Engineer: The target is leucine-rich repeat and calponin homology domain-containing protein 1-like, from Neoptera.

Target sequence: MAVLTNMNLTSQSQVHLARSLERILEEAHLSGELNLSGRKLKDFPNSGGKYDLSDSVIVDLSKNRFIELPLEITNFWSLERLSCHHNNIKSVPDSVLFLQSLIYLDLS

Starting minibinder: MIELIPISREEAKKYLDIELPENTIPYKMPSGGPFALLTEKEDGYHLKLVDKDKGKVKEVKLKLN

Co-folded model of the target and the binder:
């Protein structure tokens, strides 16, 4: 989100933040392992379709500020392990039924 | 805490037409759609979601606090 929304006088700072997050998404696209732990996120990051993450196998959203599992992961048909510990998630969404490869879910 | 709605073992057995092991506790999802069968095993909790209307079954190893 931050990557696509900011053109202002602090653009150098926002460009660095955007590049840091963009690099994480790029590496995840290549490796199948997405690590977003500890980034104060409320929403799943949006690359504007630049990186297809739907074949991710391992996703770590731990230590963020999510209140529910993000809708973006509902199409992650290869996802085997999902960590969401240390967030504010209070329920298991029905969408878990459709995560055909999921075998491990951490909501602690 | 994860929100699940408790249901009786008899209601779960009847609706799902299954036997329930002693270590399995039946719930419904808050949405009112799928049943959630929570089983405590030696390696932790296992959650089985069953939605007969959609013909879907899913089981995951679930880590809770």
């Amino acid at each position: 989100m931050a990557v696509l929304t900011n053109m202002n006088l602090t653009s150098q700072s926002q460009v660095h933040l955007a590049r840091s997050l963009e690099r994480i998404l790029e590496e995840a696209h290549l490796s199948g392992e997405l690590n977003l732990s500890g980034r104060k996120l409320k929403d799943f990051p949006n690359s504007g379709g630049k990186y297809d993450l739907s074949d991710s196998v391992i996703v770590d959203l731990s230590k963020n500020r999510f209140i529910e599992l993000p809708l973006e992961i509902t199409n992650f048909w290869s996802l085997e392990r999902l960590s969401c510990h240390h967030n504010n998630i209070k329920s298991v969404p029905d969408s878990v039924l459709f995560l055909q490869s999921l075998i491990y879910l951490d909501l602690s | 805490m994860i929100e699940l709605i408790p249901i009786s073992r008899e209601e779960a057995k009847k609706y799902l037409d299954i036997e329930l092991p002693e270590n399995t506790i039946p719930y419904k999802m808050p949405s009112g759609g799928p049943f959630a069968l929570l089983t405590e095993k030696e390696d932790g909790y296992h959650l089985k979601l069953v939605d007969k209307d959609k013909g879907k079954v899913k089981e995951v190893k679930l880590k809770l606090n």

Analyst: Every structure and binding outcome here is a prediction, with no experimental measurement behind it.

Engineer: The first mutant is L62→V, in the binder's fourth strand, where leucine packs against target L105 and L107. Would it be predicted to bind less well than the starting design?

Analyst: No, better, so it becomes the baseline. V62 only grazes target L105, but binder L64 picks up target L107, V60 gains Y104 and I2 gains I89. The shorter side chain may let its neighbors settle closer.

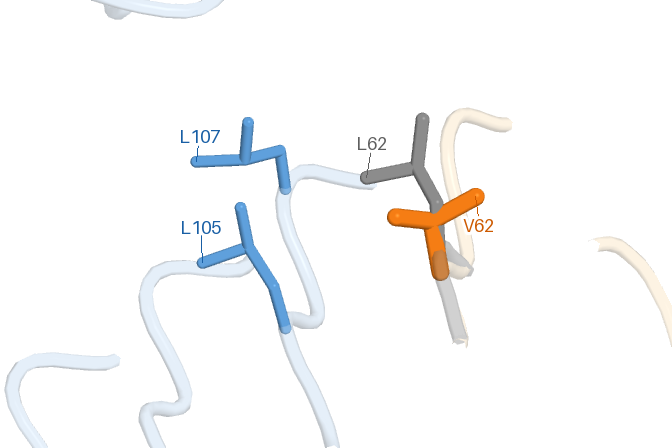
L62→V beside target L105 and L107, with the old side chain gray, the new one orange and target residues blue. Each close-up shows one of several predicted models, with close polar atoms joined by dashes; the text counts only contacts that most of the models share.

Engineer: On that strand, K58 touches target V96, L97 and L102 and hydrogen-bonds to the backbone of L99, Q100 and L102. Is modelled binding better with K58→I?

Analyst: No, worse. I58 keeps only target V96 and L97. Its hydrocarbon side chain cannot make hydrogen bonds, which probably explains the loss.

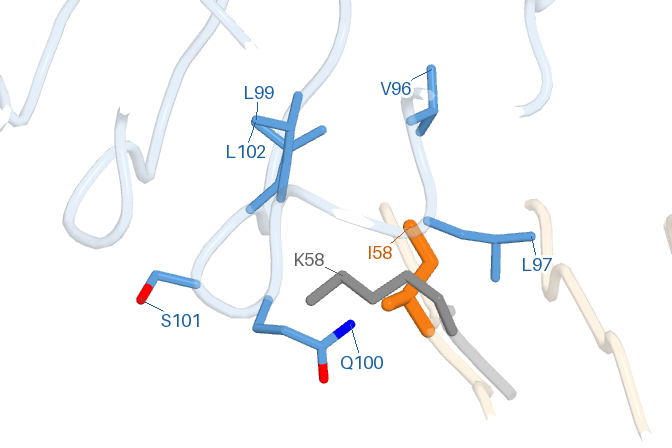
K58→I with target V96, L97 and L99 through L102.

Engineer: Binder M29, in a loop, rests on target V92. Does M29→G strengthen the predicted hold?

Analyst: No, it gets much weaker. G29 barely reaches target D94, the binder shifts, and its I2 loses target I89, K90 and S91. Glycine likely removes useful packing and loosens the loop.

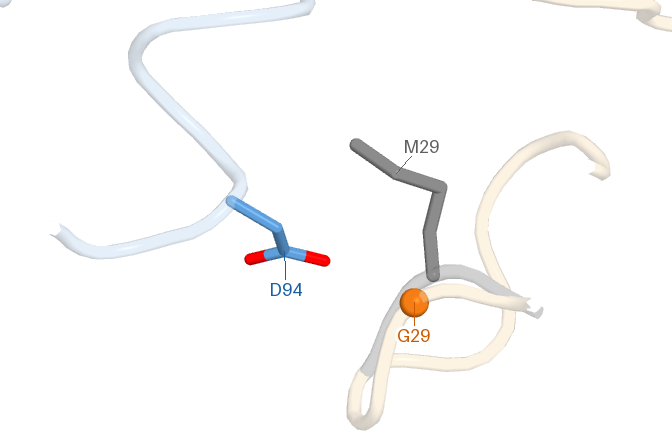
M29→G near target D94, with the old binder overlaid on the new pose.

Engineer: Take I2→L, K56→I and V62→L together. Binder I2, in a loop, touches target I89, K90, S91 and L107; K56, on the fourth strand, touches F98; and V62 grazes L105. Would expected binding fall?

Analyst: No, it improves, and all three carry into the new baseline. The binder repositions: L2 meets target V92 and L97, L62 packs on L105, and I56 has no lasting contact. Binder M1 and E3 gain hydrogen bonds to target V92 and S91, respectively. That rearrangement may help, but no single replacement can take the credit.

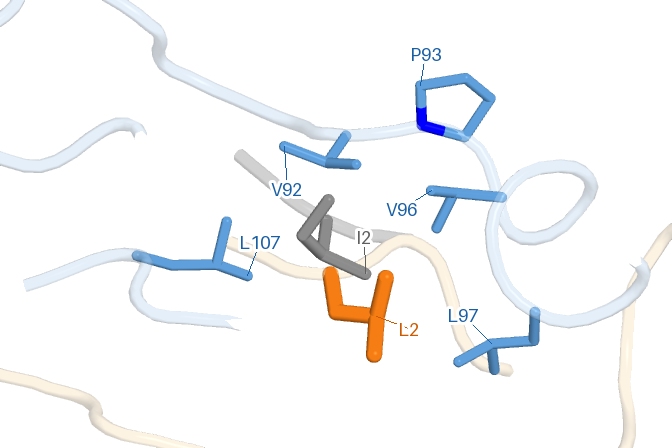
I2→L with target V92, P93, V96, L97 and L107, the old binder overlaid on the new pose.

Engineer: Binder K58 now packs on target L102 and still bonds to the backbone of L99, Q100 and L102. Does this baseline bind better in the predictions with K58→I?

Analyst: No, far worse. I58 touches target L97 and L102, but nonpolar packing again seems a poor substitute for those hydrogen bonds.

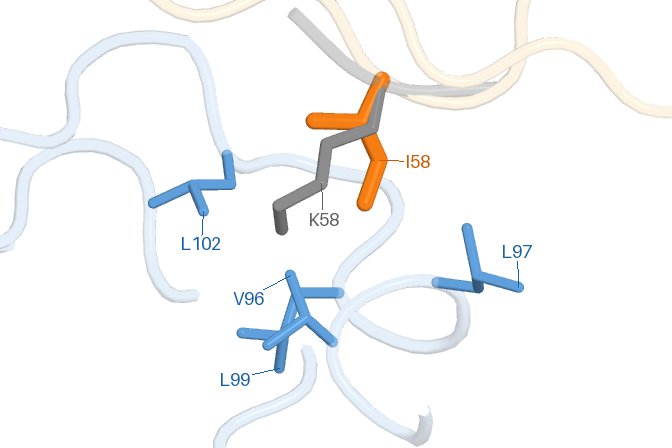
K58→I with target V96, L97, L99 and L102, the old binder overlaid on the new pose.

Engineer: Binder M29 now lies against target D94, L97 and F98, and L49, on the third strand, against L97. Do M29→F, L49→F and K58→I, replacing that same bonded lysine, strengthen computed binding?

Analyst: No, it weakens. In a shifted pose, F29 meets target V92, P93, D94 and V96, F49 meets V96, and I58 meets L97 and L99. The lysine's hydrogen bonds are lost, as is binder M1's bond to target V92, though the blame cannot be apportioned.

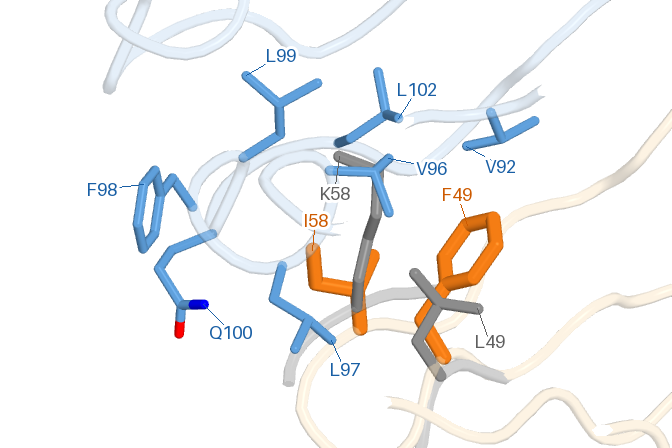
K58→I and L49→F with target V92, V96 through Q100 and L102, the old binder overlaid on the new pose.

Engineer: Would K58→Q, at the position bonded to target L99, Q100 and L102, be expected to bind less well?

Analyst: No, better, and it joins the baseline. Q58 hydrogen-bonds to the backbone of target L99 and L102 and packs against Q100. Its neutral amide can both donate and accept hydrogen bonds, which may suit this loop better than a charged amine.

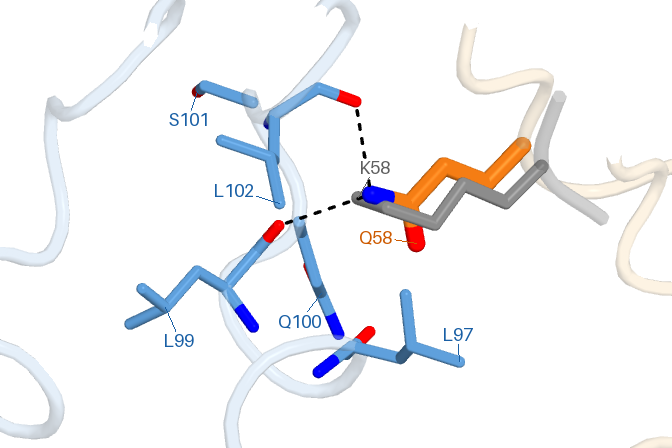
K58→Q with target L97 and L99 through L102.

Engineer: Binder L49 still contacts target L97. Is predicted binding better with L49→F alone?

Analyst: No, much worse. F49 reaches both target V96 and L97, but binder M29 loses target F98 and S31 loses its backbone bond to D94. The ring may crowd the neighboring loop.

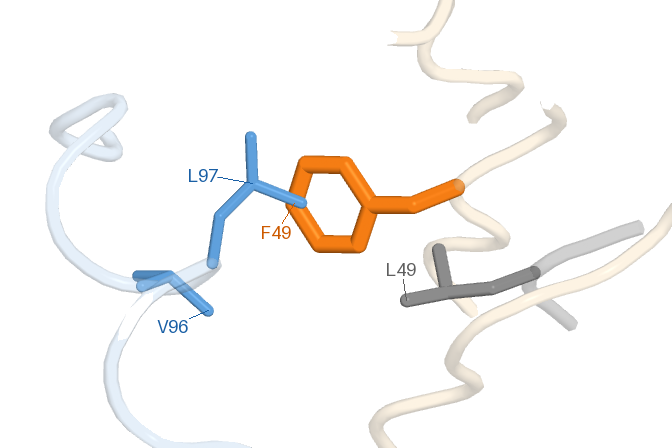
L49→F with target V96 and L97.

Engineer: Does M29→F alone, where methionine touches target D94, L97 and F98, tighten the modelled grip?

Analyst: No, it weakens sharply. F29 keeps target D94 and L97, but both it and binder S31 miss F98, and binder L49 loses L97. A rigid ring probably fits less well than flexible methionine.

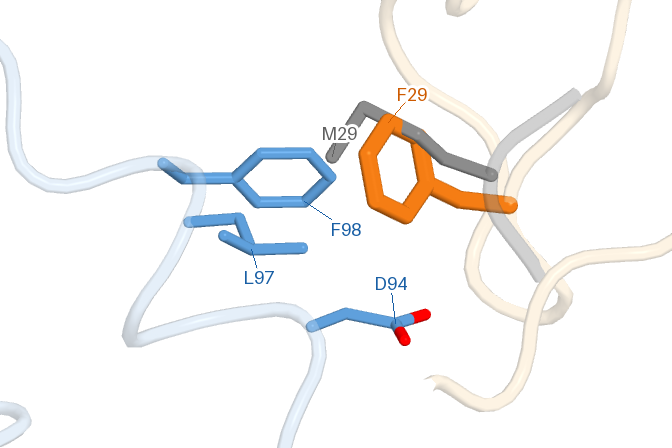
M29→F with target D94, L97 and F98.

Engineer: Combine M29→F, P34→V and L49→F. Binder M29 and L49 share target L97, while P34, in a loop, has no stable contact. Would computed binding be poorer?

Analyst: Yes, far poorer. All three new side chains reach target L97, yet binder M1 and E3 lose their backbone bonds to target V92. Extra bulk here may disturb that pairing.

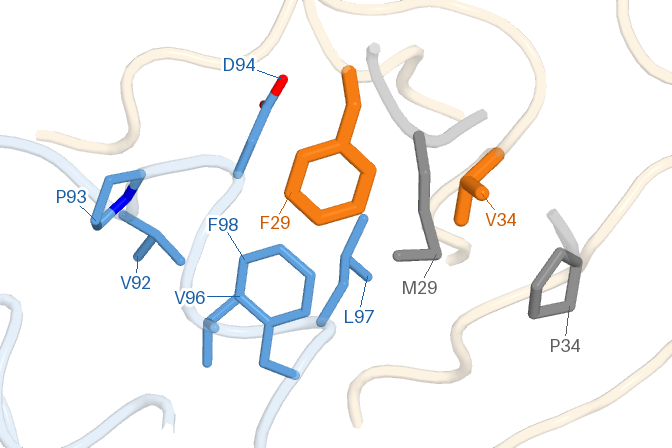
M29→F and P34→V with target V92 through D94 and V96 through F98.

Engineer: Is expected binding better with M29→F, Q58→I and L62→V? Binder M29 touches target D94, L97 and F98, Q58 bonds to L99 and L102, and L62 packs on L105.

Analyst: No, much worse. The binder moves, leaving F29 on target V92, I58 on L97 and V62 scarcely reaching L105. Valine's earlier benefit does not rescue the combination, which probably suffers from both altered loop packing and lost hydrogen bonds.

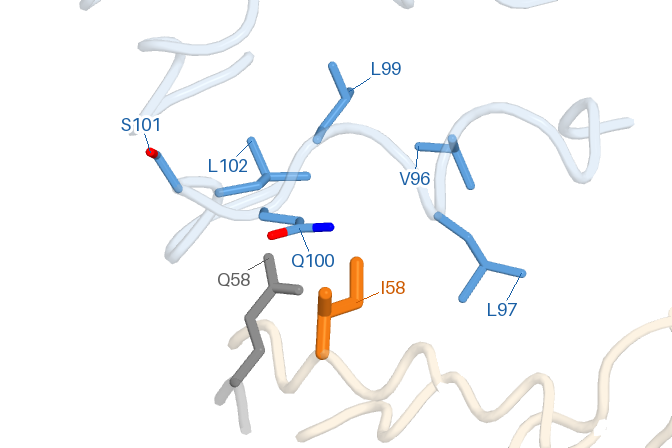
Q58→I with target V96, L97 and L99 through L102.

Engineer: Binder P34 makes no consistent target contact. Does P34→V by itself strengthen predicted binding?

Analyst: No, it becomes far weaker. V34 makes none either, and only binder N65's contact with target S108 disappears. The contacts hardly explain this; proline may hold the loop in shape.

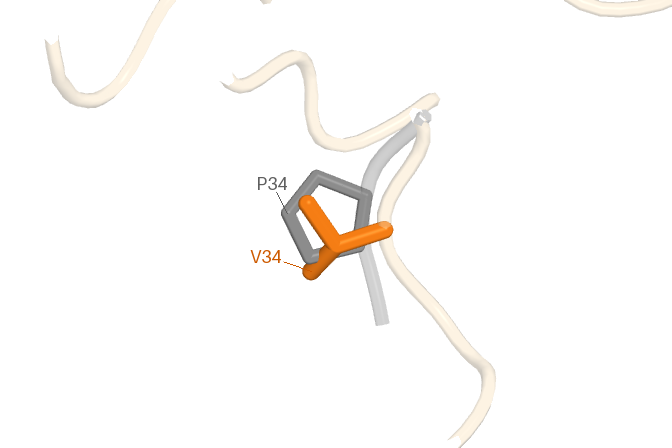
P34→V, with no target residue near enough to draw.

Engineer: Consider G33→K, L49→F and Q58→I. Binder G33 is a loop residue without steady contact, L49 touches target L97, and Q58 bonds to L99 and L102. Would modelled binding drop?

Analyst: Yes, steeply, and no reliable pose emerges, so contacts cannot be read. Phenylalanine at 49 and isoleucine at 58 have each hurt alone, leaving G33→K's effect unknown.

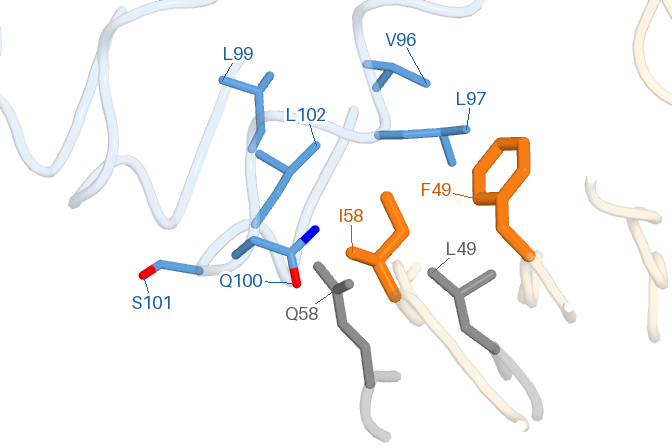
Q58→I and L49→F with target V96, L97 and L99 through L102.

Engineer: Binder L62 sits against target L105. Is computed binding better with L62→M?

Analyst: No, about the same, so leucine stays. M62 also packs on target L105. This position seems to tolerate several nonpolar shapes, perhaps because neighboring backbone bonds secure the strand.

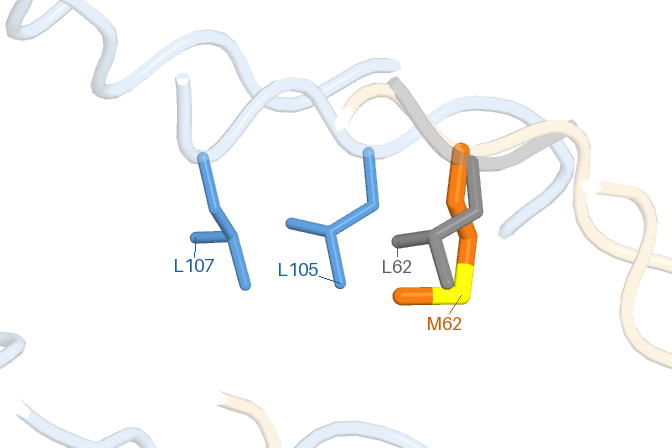
L62→M with target L105 and L107.

Engineer: Do M29→F, P34→V and V57→S strengthen the expected hold? Binder M29 contacts target D94, L97 and F98; neither P34 nor the strand residue V57 steadily touches the target.

Analyst: No, it is much weaker. F29 meets target P93 and D94, V34 meets D94, and S57 brushes L97 and Q100. Binder M1 and E3 lose their bonds to target V92 and S91. The loop replacements each hurt alone, so serine need not be responsible.

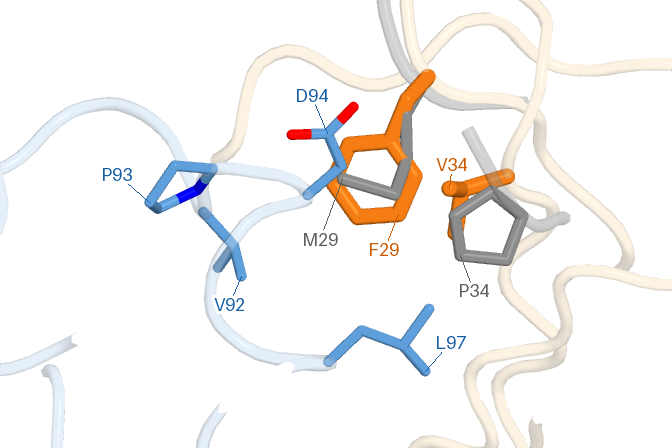
M29→F and P34→V with target V92, P93, D94 and L97, the old binder overlaid on the new pose.

Engineer: Would M29→K, at that same spot by target D94, L97 and F98, be predicted to bind less well?

Analyst: Yes, far less well. K29 touches target D94 and F98 but loses L97, and no salt bridge to D94 appears. A charged tip probably suits this largely nonpolar patch poorly.

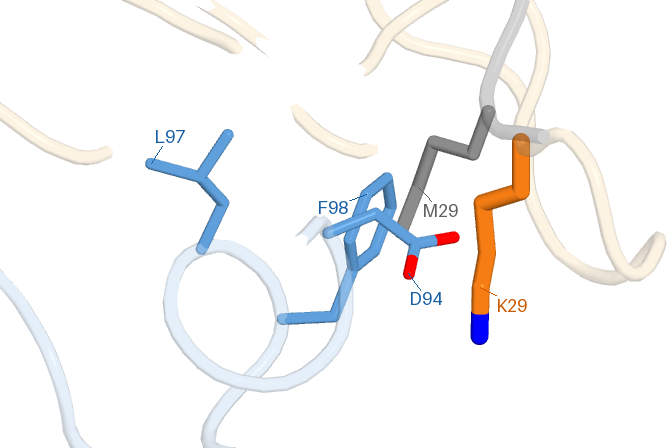
M29→K with target D94, L97 and F98.

Engineer: Is modelled binding better with L2→K, K63→R and L64→D? Binder L2 touches target V92 and L64 touches L107, while K63 packs on D106 and pairs with the backbone of L105, L107 and S108.

Analyst: No, far worse, with no dependable pose. Charging the two leucine positions plausibly spoils their nonpolar contacts, but none of these replacements is isolated.

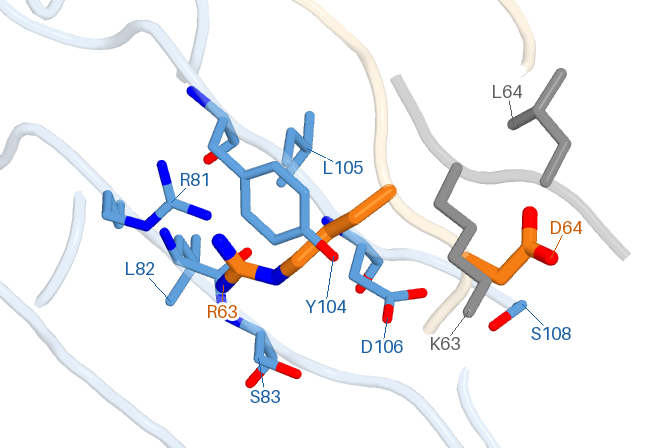
K63→R and L64→D with target R81 through S83, Y104 through D106 and S108, the mutant overlaid on the baseline's pose.

Engineer: Which design comes out best?

Analyst: The one carrying I2→L, K56→I and K58→Q. It is predicted to bind far better than the start, with a confidently modelled interface.

Final sequence: MLELIPISREEAKKYLDIELPENTIPYKMPSGGPFALLTEKEDGYHLKLVDKDKGIVQEVKLKLN

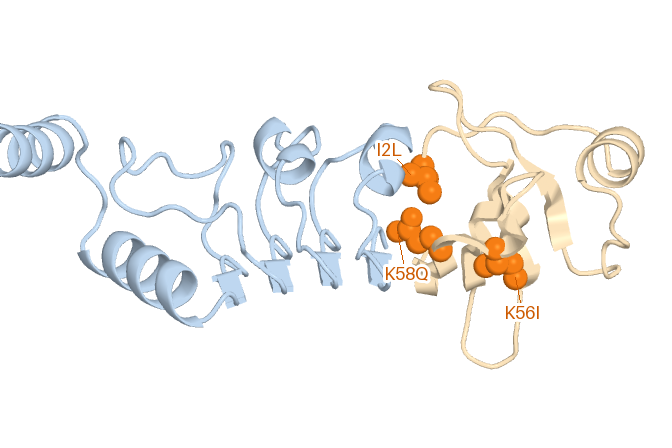
The final complex, with the target pale blue, the binder pale orange and side chains differing from the start as orange spheres.

Engineer: What does this target want from a binder?

Analyst: The predictions favor backbone pairing at both ends of the binder: M1 and E3 with target K90 and V92, and K61 and K63 along target I103 to S108. Nonpolar side chains accompany it, with binder L2 on target V92, L64 on L107, and leucine, methionine or, in the starting background, valine at 62 beside L105.

Between those ends, they favor a hydrogen-bonding side chain at binder 58, glutamine over lysine, facing the backbone of target L99 and L102. The target's D94 to F98 helix suits flexible, nonpolar methionine at binder 29 and leucine at 49, with binder S31 bonding to D94 and P34 retained despite having no steady contact.

They disfavor isoleucine at binder 58, phenylalanine at 29 or 49, glycine or lysine at 29, and valine at 34. Charges at 2 and 64 are suspect, though only on evidence from a combined mutant.